Picture first the surface this binder covers. It is mostly helical, with greasy stretches of leucine, isoleucine, methionine and valine broken up by small polar side chains and by charges of both signs. It belongs to a DUF5333 domain-containing protein from Roseobacteraceae, and the stretch shown may be one domain of it.

Target sequence: MSARLTYHVALIAMTLLATPALAQTQKLITEDTVIKEIMVQSLISTRLISECDTIAPRKAQLKKQTAEMVAYIDETGYGSAQIILLRDESYLAQLAQAADDMLSARGVDPNNTKALCAFGTAEIADKTALGKLMKNR

The binder is a nanobody, which meets the target mainly through its three loops, CDR1, CDR2 and CDR3.

Starting nanobody: EVQLLESGGGLVQPGGSLRLSCAASGRISSLFFMAWFRQAPGKERELVSEIYNETAIFYADSVKGRFTISRDNSKNTLYLQMNSLKPEDTAVYYCNAIPQGGRRQGQYWGQGTLVTVSS

Modelled complex:
């Protein structure tokens, strides 16, 4: 009967749950989607602030976002050898590509400054997660 | 193009303090990472501390609680406050920055400032 095989698999799975903490420490920080999304948002907000005279940073919110990332890093157990990887050239290129992909998916040409700045202004007005990091100048 | 210039190094006795400064030319707000590295004689260059945007994200275990990284965007300057200095902290200290704004540029390095901790 197939139901009896399910019970045996469940018993094996219970013994494997005795070591969940080791699985967390084996994860690469560069594969962590929580960190990637935070850093992509930070990249986009920084680009908008730099390229758009009409957009200014919300410094307290940017600081809060980074502090939340640091707390997440500590809670997840990433050590110094993992944290260093966030500055790796290939990872930073991946973030830049992800930022361009997000803008293109929204119909925003990343090479069009007027479109970029209009996008930033709309994000501010809509109080999106990204828009909360910036303000109109 | 970013140019980085360190200052504040020197000779100090054990237990003393120094404050390193790194003046950046260009727009510091487009620098996602700024960091201090150090290289002691005969050793590999090591990351001492790193700031992401305006928040410290890394301290080497050997400096935690003694060193504080900070950045002042109004002065385009990165700082390293070094307290309770030990002979093991003797090294050339380098400022490092990685710009971001959708560009794939390499890292920028200063020429270094020497810190000697000796009685």
């Amino acid at each position: 009967m197939s139901a009896r095989l399910t019970y045996h698999v469940a018993l094996i799975a219970m013994t494997l749950l005795a070591t969940p903490a080791l699985a967390q420490t084996q994860k690469l920080i560069t594969e962590d989607t929580v960190i990637k999304e935070i850093m992509v948002q930070s990249l986009i907000s920084t680009r908008l602030i730099s390229e758009c005279d009409t957009i200014a940073p919300r410094k307290a919110q940017l600081k809060k976002q980074t502090a939340e990332m640091v707390a997440y890093i500590d809670e997840t157990g990433y050590g110094s050898a993992q944290i260093i990887l966030l500055r790796d050239e290939s990872y930073l290129a991946q973030l830049a590509q992800a930022a361009d992909d997000m803008l293109s998916a929204r119909g925003v040409d990343p090479n069009n400054t007027k479109a970029l700045c209009a996008f930033g202004t709309a994000e501010i007005a809509d109080k999106t997660a990204l828009g909360k990091l910036m303000k109109n100048r | 193009e970013v140019q980085l210039l360190e200052s504040g190094g020197g000779l100090v006795q054990p237990g003393g303090s120094l404050r390193l400064s790194c003046a950046a030319s260009g727009r510091i707000s487009s620098l996602f990472f700024m960091a201090w590295f150090r290289q002691a004689p005969g050793k590999e260059r090591e990351l001492v501390s790193e700031i992401y945007n305006e928040t410290a994200i890394f301290y080497a275990d050997s400096v935690k609680g003694r060193f504080t990284i900070s950045r002042d965007n109004s002065k385009n300057t990165l700082y390293l406050q070094m307290n309770s200095l030990k002979p093991e902290d003797t090294a050339v200290y380098y400022c490092n920055a990685i710009p971001q704004g959708g560009r794939r540029q390499g890292q920028y390095w200063g020429q270094g400032t020497l810190v000697t901790v000796s009685s």

Residues are counted straight along each chain, not by an antibody scheme. Whether a substitution strengthens, weakens or preserves binding is judged by computation, and the structures are computed too; nothing here is measured.

Would one anticipate the S29R, I57V, G101L variant to bind the target less well than the running best, which is still the starting design? Prediction: No, comparable binding is anticipated, and the running best stays. In CDR2, Val57 rests on the target's Val70 just as Ile57 does. In CDR1, Ser29 has no steady contact and Arg29 only grazes Ser50. In CDR3, Gly101 brushes Arg47 and Glu51, while Leu101 holds nothing steadily. Probably little changes because the one firm contact, greasy against greasy, survives.

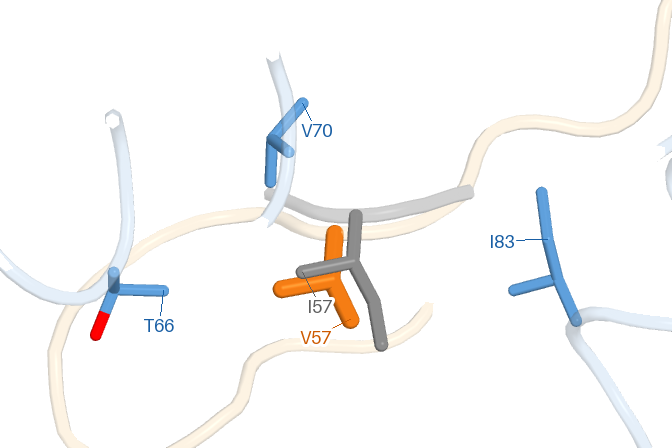
Close-up of I57V, with the old side chain in gray, the new one in orange and the target's Thr66, Val70 and Ile83 in blue. Each close-up shows one of several predicted models, with close polar atoms joined by dashes; only those that persist from model to model count as bonds in the text.

How is binding affected by G102Y together with Q107Y, both in CDR3? Prediction: It isn't, really, so the running best stands. Gly102 merely brushes the target's Arg47, whereas Tyr102 lies against Arg47, Ala99 and Asp100. Gln107 hydrogen-bonds to Arg87; the Tyr107 side chain bonds instead to the backbone of Arg87 and Glu89, and rests on Glu89. The added aromatic surface apparently brings no net gain.

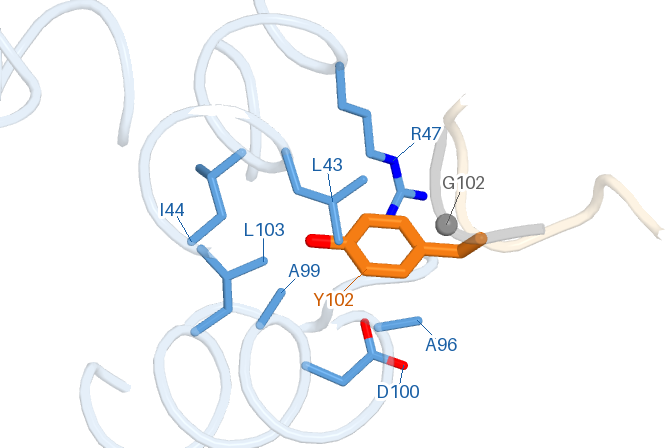
Close-up of G102Y, with the target's Leu43, Ile44, Arg47, Ala96, Ala99, Asp100 and Leu103.

Does the trio F32I, I98T and G102Y make this nanobody a weaker binder of the target? Prediction: Yes, weaker, and the trio is dropped. Phe32, in CDR1, covers the target's Ser42, Leu43 and Thr46; Ile32 holds none of them steadily. Ile98, in CDR3, rests on Arg87 and Leu92, which Thr98 only skims. Tyr102 again reaches Arg47 and Ala99. The whole pose shifts, and Phe58 trades Ser80 for Val70 and Ile73. A likely reason is lost hydrophobic cover at 32 and 98, though the shares can't be separated.

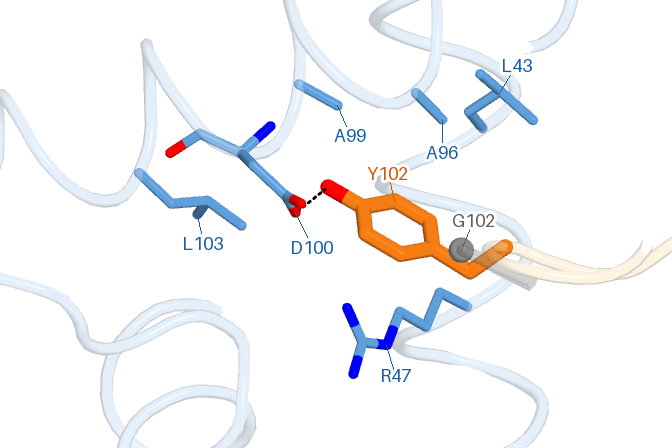
Close-up of G102Y, with the target's Leu43, Arg47, Ala96, Ala99, Asp100 and Leu103.

Would one anticipate the F58H, N96K variant to bind less well than the running best? Prediction: Yes, much weaker binding is anticipated, and the running best stays. Phe58, in CDR2, rests on the target's Ser80 and Ile83, and Asn96, in CDR3, hydrogen-bonds to Arg87. With His58 and Lys96 the complex can't be placed reliably, so no new contacts can be read. One plausible problem is Lys96 bringing positive charge towards the positive Arg87, but His58 may share the blame.

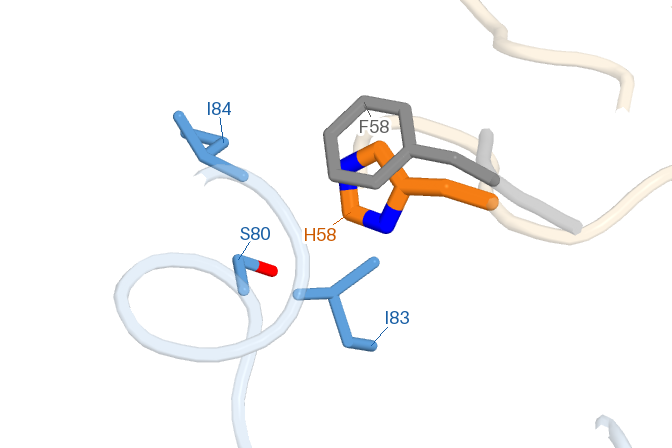
Close-up of F58H, with the target's Ser80, Ile83 and Ile84.

How is binding affected by Y52I, N96P and I98L? Prediction: Negatively, and by a large margin, so all three are dropped. Tyr52, in CDR2, touches the target's Met39, Ser42 and Met69 and hydrogen-bonds to Ser42. In CDR3, Asn96 bonds to Arg87, and Ile98 rests on Arg87 and Leu92. Again no trustworthy placement emerges. Ile52 and Pro96 have no polar side-chain group to replace those hydrogen bonds, which may contribute.

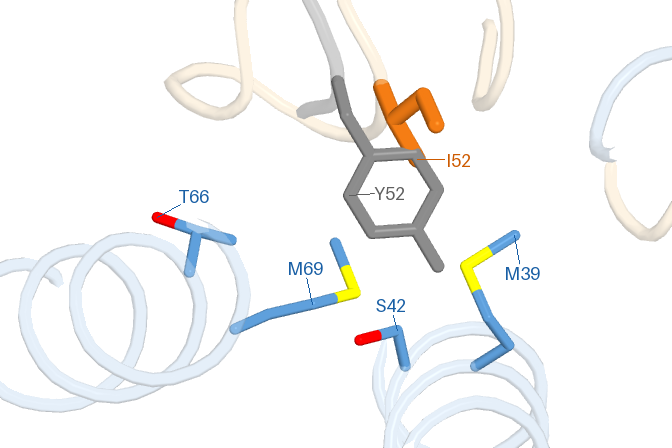
Close-up of Y52I, with the target's Met39, Ser42, Thr66 and Met69.

Does pairing F33Y with I98V make this a weaker binder of the target? Prediction: Yes, weaker; neither substitution is kept. Yet in CDR1, Tyr33 keeps Phe33's contacts with the target's Met39 and Leu86, adds Arg87 and Leu92, and its side chain hydrogen-bonds to the backbone of Leu86. In CDR3, Val98 still rests on Arg87 and Leu92, as Ile98 does. The contacts don't explain this loss.

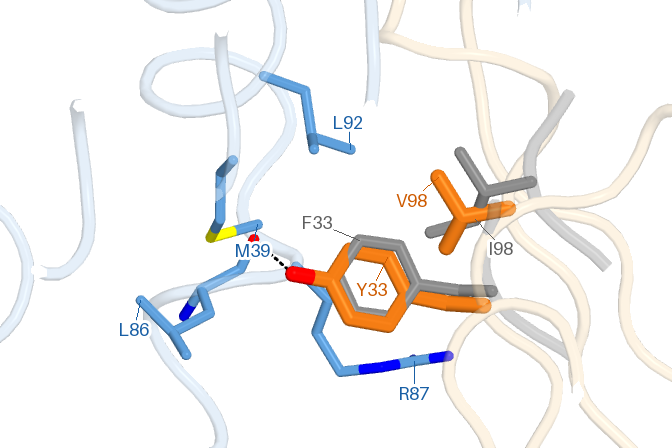
Close-up of F33Y and I98V, with the target's Met39, Leu86, Arg87 and Leu92.

Would one anticipate the Y52L, I57L variant, changed twice in CDR2, to bind less well than the running best? Prediction: No; one would anticipate better binding, and both substitutions carry forward. Leu52 gives up Tyr52's contacts with the target's Met39, Ser42 and Met69, including the hydrogen bond to Ser42, and settles on Thr66. Leu57 skims Met69, Val70 and Ile73, where Ile57 rests on Val70. Nearby, Phe32 reaches Met39, Asn53 hydrogen-bonds to Thr46, and Glu54 forms a salt bridge with Lys59. Perhaps the smaller Leu52 lets these neighbours settle.

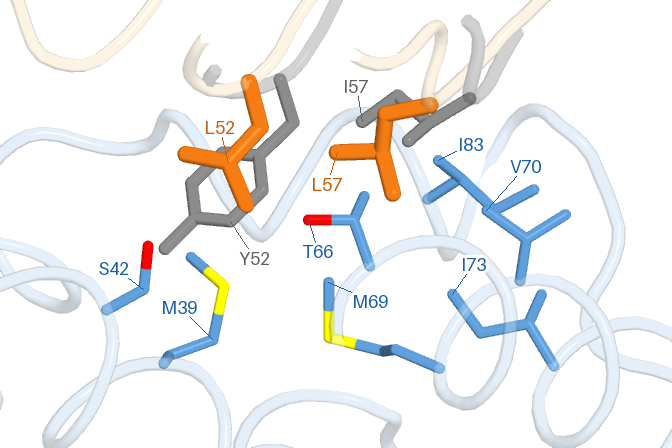
Close-up of Y52L and I57L, with the target's Met39, Ser42, Thr66, Met69, Val70, Ile73 and Ile83.

How is binding affected by F32M, N96D and R103Q? Prediction: Negatively, so the running best stays. In CDR1, Met32 keeps the target's Ser42 and Leu43 but loses Phe32's contacts with Met39 and Leu92. In CDR3, Asp96 replaces Asn96's hydrogen bond to Arg87 with a salt bridge. Arg103 pairs with Asp100 despite the like charge of nearby Arg47; Gln103 has no steady contact. Phe33 and Gln107 also let go of Arg87. The new salt bridge seemingly doesn't repay these losses.

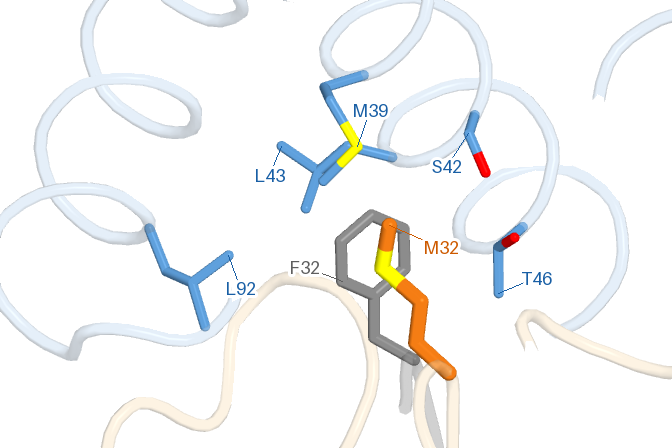
Close-up of F32M, with the target's Met39, Ser42, Leu43, Thr46 and Leu92.

Does the CDR2 set N53V, A56P and F58Y make this a weaker binder of the target? Prediction: No, a stronger one, and all three carry forward. Val53 loses Asn53's hydrogen bonds to the target's Ser42 and Thr46 and just grazes Thr46. Pro56 skims Val70, as Ala56 does. Tyr58 keeps Ser80 and Ile83 and adds Ile84. Leu57 now rests on Ile83 and Lys64 bonds to Ser80, while Glu54 loses Lys59 and Gln107 loses Arg87. Tyr58's wider contact may help, but the credit is shared.

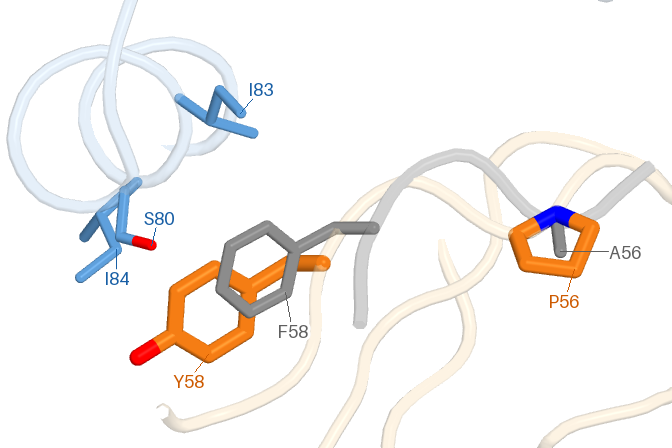
Close-up of F58Y and A56P, with the target's Ser80, Ile83 and Ile84.

Would one anticipate the S29Y, R104E variant to bind less well than the running best? Prediction: No; better binding is anticipated, and both substitutions carry forward. In CDR1, Ser29 only brushes the target's Thr46 and Ser50, whereas Tyr29 lies against Thr46, Ile49, Pro57 and Leu62. In CDR3, neither Arg104 nor Glu104 has a steady contact. Val53 firms up on Thr46, and Lys64 loses its bond to Ser80. The larger Tyr29 surface may contribute, but this step can't isolate it.

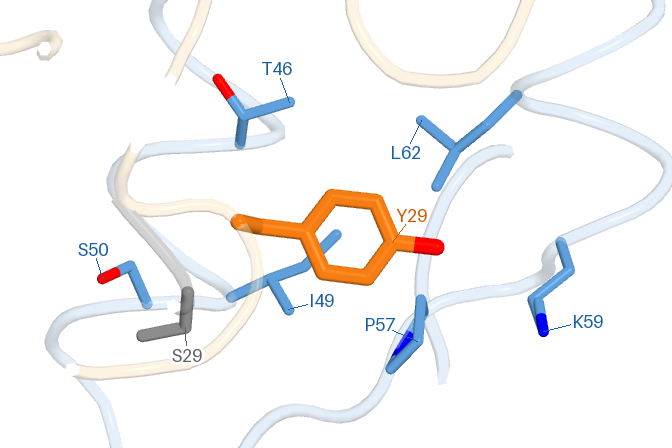
Close-up of S29Y, with the target's Thr46, Ile49, Ser50, Pro57, Lys59 and Leu62.

How is binding affected by Y29S with G101I? Prediction: Negatively, and strongly, so Tyr29 and Gly101 stay. Ser29 loses Tyr29's four contacts, though its backbone hydrogen-bonds to the target's Ser50. In CDR3, Ile101 rests on Leu43, Leu92 and Ala96, where Gly101 merely grazes Ala96. Val53 loses Thr46, and Thr55 its hydrogen bond to Thr66. The contacts alone don't account for so large a drop.

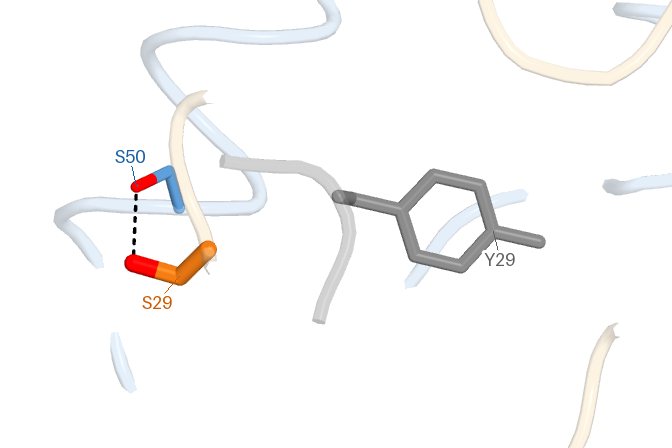
Close-up of Y29S, with the old binder laid onto the new pose and the target's Ser50.

Does L57F alongside Q105Y make this a weaker binder of the target? Prediction: Yes, weaker, and the running best stays. In CDR2, Phe57 spreads over the target's Met69, Val70, Ile73, Ile83 and Leu86, while Leu57 rests on Ile83 alone. In CDR3, Tyr105 lies on Ala93 and Ala96, where Gln105 skims Glu89. Gln107 regains Arg87, but Tyr29 swaps Leu62 for Ser50, Phe33 loses Leu86 and Thr55 loses its bond to Thr66. The added bulk may disturb these neighbours.

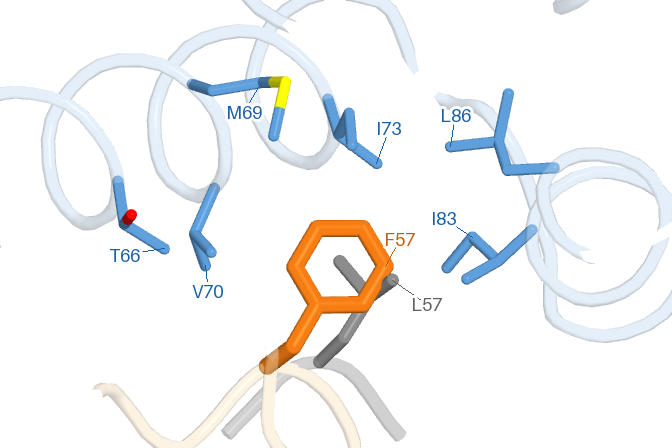
Close-up of L57F, with the target's Thr66, Met69, Val70, Ile73, Ile83 and Leu86.

Would one anticipate the Y29S, F33I, T55A variant to bind less well than the running best? Prediction: No, comparable binding is anticipated, and the running best is unchanged. In CDR1, Ser29 just grazes the target's Thr46 and Ile49, and Ile33 skims Leu86, Arg87 and Leu92, losing Met39. In CDR2, Ala55 gives up Thr55's hydrogen bond to Thr66 but rests on Thr66 and Lys63. Phe32 gains Leu95, the backbone of Leu52 bonds to Thr66, and Val53 trades Thr46 for Ser42. These gains may offset the losses.

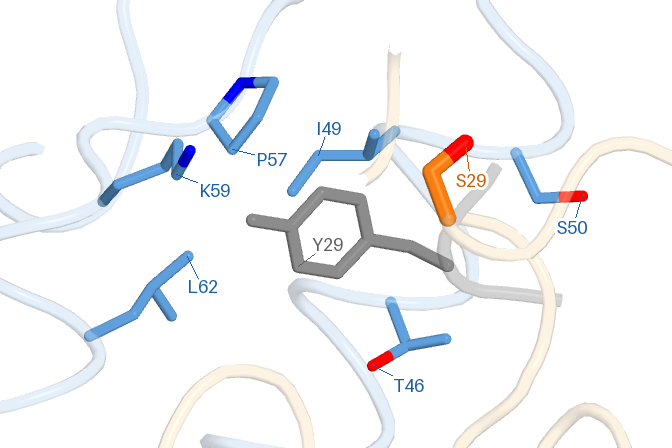
Close-up of Y29S, with the target's Thr46, Ile49, Ser50, Pro57, Lys59 and Leu62.

How is binding affected by S30Y and L57Q? Prediction: Negatively, by a wide margin, so both are dropped. In CDR1, Tyr30 rests on the target's Lys59 and Leu62, where Ser30 grazes Ser50. In CDR2, Gln57 still sits on Ile83, as Leu57 does. The pose shifts: Tyr29 loses Thr46 and Leu62, and Phe33 loses Leu92, despite a new salt bridge from Arg103 to Glu51. Polar Gln57 against greasy Ile83 may be a poor match.

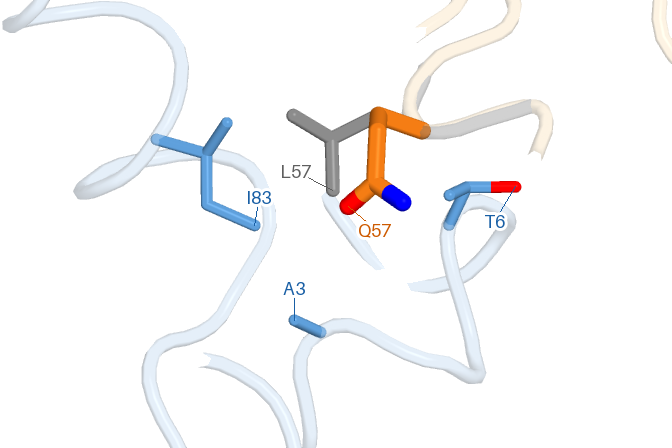
Close-up of L57Q, with the old binder laid onto the new pose and the target's Ala3, Thr6 and Ile83.

Does the CDR2 trio E50N, L52V and Y58L make this a weaker binder of the target? Prediction: Yes, far weaker, and the running best stays. Glu50 forms a salt bridge with the target's Arg87, which Asn50 only grazes. Val52 keeps Thr66 but trades Met39 for Met69; Leu58 keeps Ser80 but trades Ile84 for Ile83. The pose shifts, with Phe32 losing Leu43 and Phe33 losing Arg87. Losing the opposite charge at 50 is a likely cause, though not provably the only one.

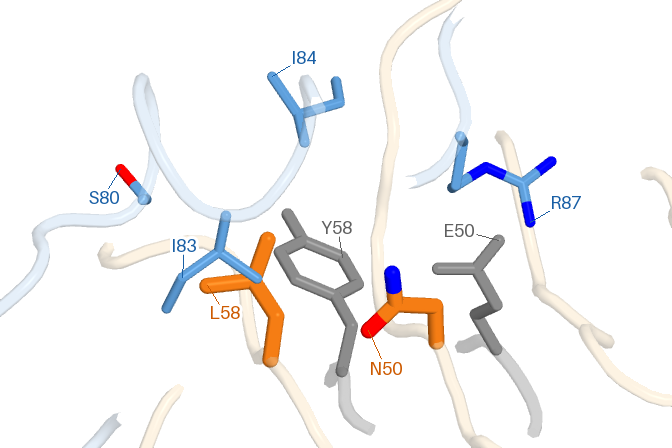
Close-up of Y58L and E50N, with the target's Ser80, Ile83, Ile84 and Arg87.

Would one anticipate the Y29S, T55G variant to bind less well than the running best? Prediction: No, about equal binding is anticipated, and nothing is carried forward. Ser29 again skims the target's Thr46 and Ile49, and Gly55 grazes Lys63 and Thr66 without Thr55's hydrogen bond. Phe33 loses Leu92, but Phe32 gains Leu95, the backbone of Leu52 bonds to Thr66, and Val53 moves from Thr46 to Leu62. Neighbouring contacts may again compensate.

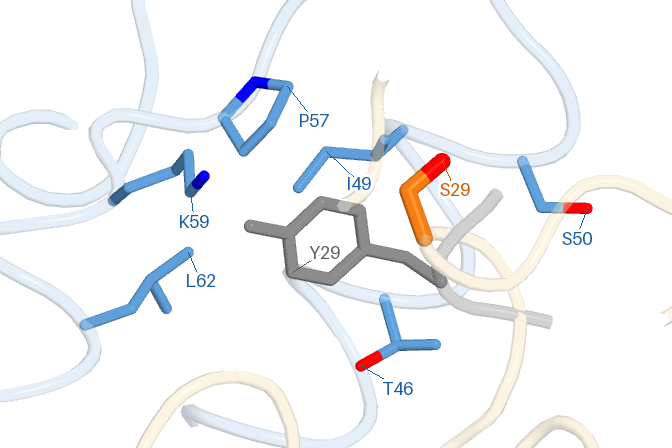
Close-up of Y29S, with the target's Thr46, Ile49, Ser50, Pro57, Lys59 and Leu62.

How is binding affected by F33W with P56S? Prediction: Negatively, and heavily, so Phe33 and Pro56 stay. In CDR1, Trp33 keeps the target's Met39 and Leu86 but loses Arg87 and Leu92. In CDR2, Ser56 grazes Val70 just as Pro56 does. Trp33 may simply be too large here, though Ser56 can't be cleared.

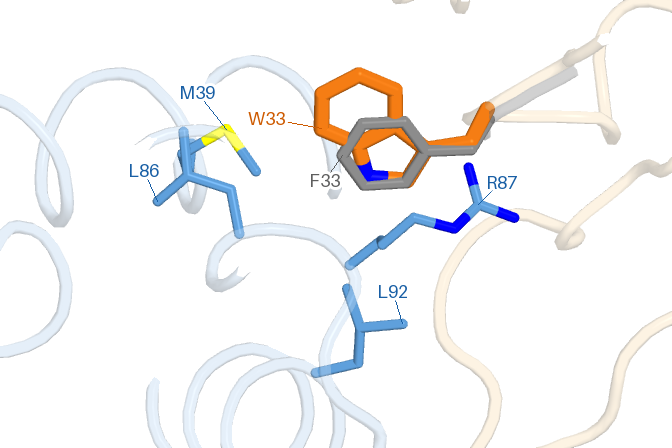
Close-up of F33W, with the target's Met39, Leu86, Arg87 and Leu92.

Does Y58F plus Q107E make this a weaker binder of the target? Prediction: Yes, weaker, and both are dropped. In CDR2, Phe58 keeps Tyr58's contacts with the target's Ser80 and Ile84 and adds Ile83. In CDR3, Glu107 forms a salt bridge with Arg87, which Gln107 only brushes. Glu54 also pairs with Lys63, but Tyr29 loses Thr46 and Thr55 loses its bond to Thr66. The contacts explain this poorly.

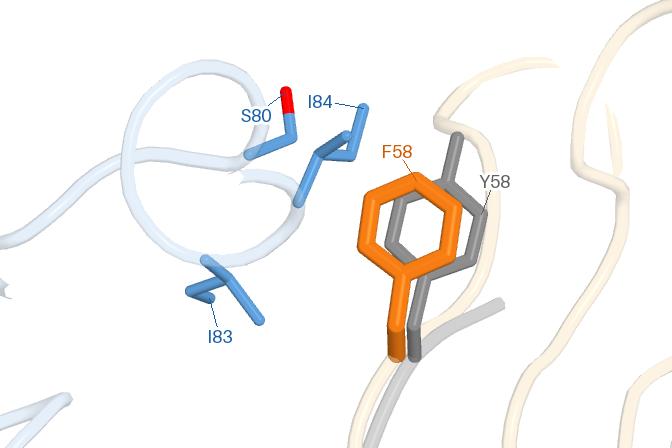
Close-up of Y58F, with the target's Ser80, Ile83 and Ile84.

Which design, then, is the overall best? It is the one reached with S29Y and R104E, which also carries Y52L, I57L, N53V, A56P and F58Y. Its predicted binding is far better than the starting design's.

Final nanobody: EVQLLESGGGLVQPGGSLRLSCAASGRIYSLFFMAWFRQAPGKERELVSEILVETPLYYADSVKGRFTISRDNSKNTLYLQMNSLKPEDTAVYYCNAIPQGGREQGQYWGQGTLVTVSS

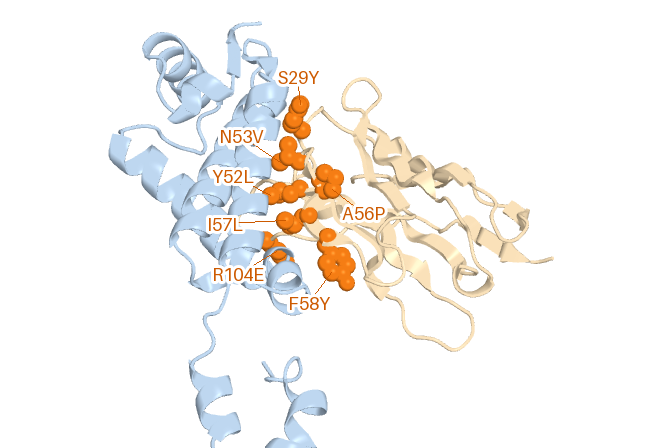
The whole final complex, with the target in pale blue, the binder in pale orange and the side chains that differ from the start as orange spheres.

So what does this target want from a binder? The predictions favor an acidic Glu50 facing the target's Arg87, with Asn96 bonding to the same residue; Lys, Pro and Asp at 96 all appear in weaker designs, though always in company. They favor aromatic Phe32 over Ile or Met. At 33 they favor a hydrophobic side chain no larger than Phe: Ile is tolerated, while Tyr and Trp come with losses. Ile98 is best left alone, since Val, Leu and Thr each accompany a decline.

In CDR2, the predictions favor Leu52 and Leu57, medium-sized and greasy, and Tyr58 beside Ser80 and Ile84; again, none of these was tested alone. Positions 29 and 55 look forgiving: Ser29 holds level with Tyr29 twice, alongside Ala55 or Gly55. That casts some suspicion on Ile101 in the step where Ser29 fails, although Leu101 does no harm in the starting design.

What should be avoided? Positive charge facing Arg87, probably, along with polar side chains against Ile83 and extra bulk at 33 or 57. And a new salt bridge or a wider contact is no guarantee: several designs that gain one are still predicted to bind less well.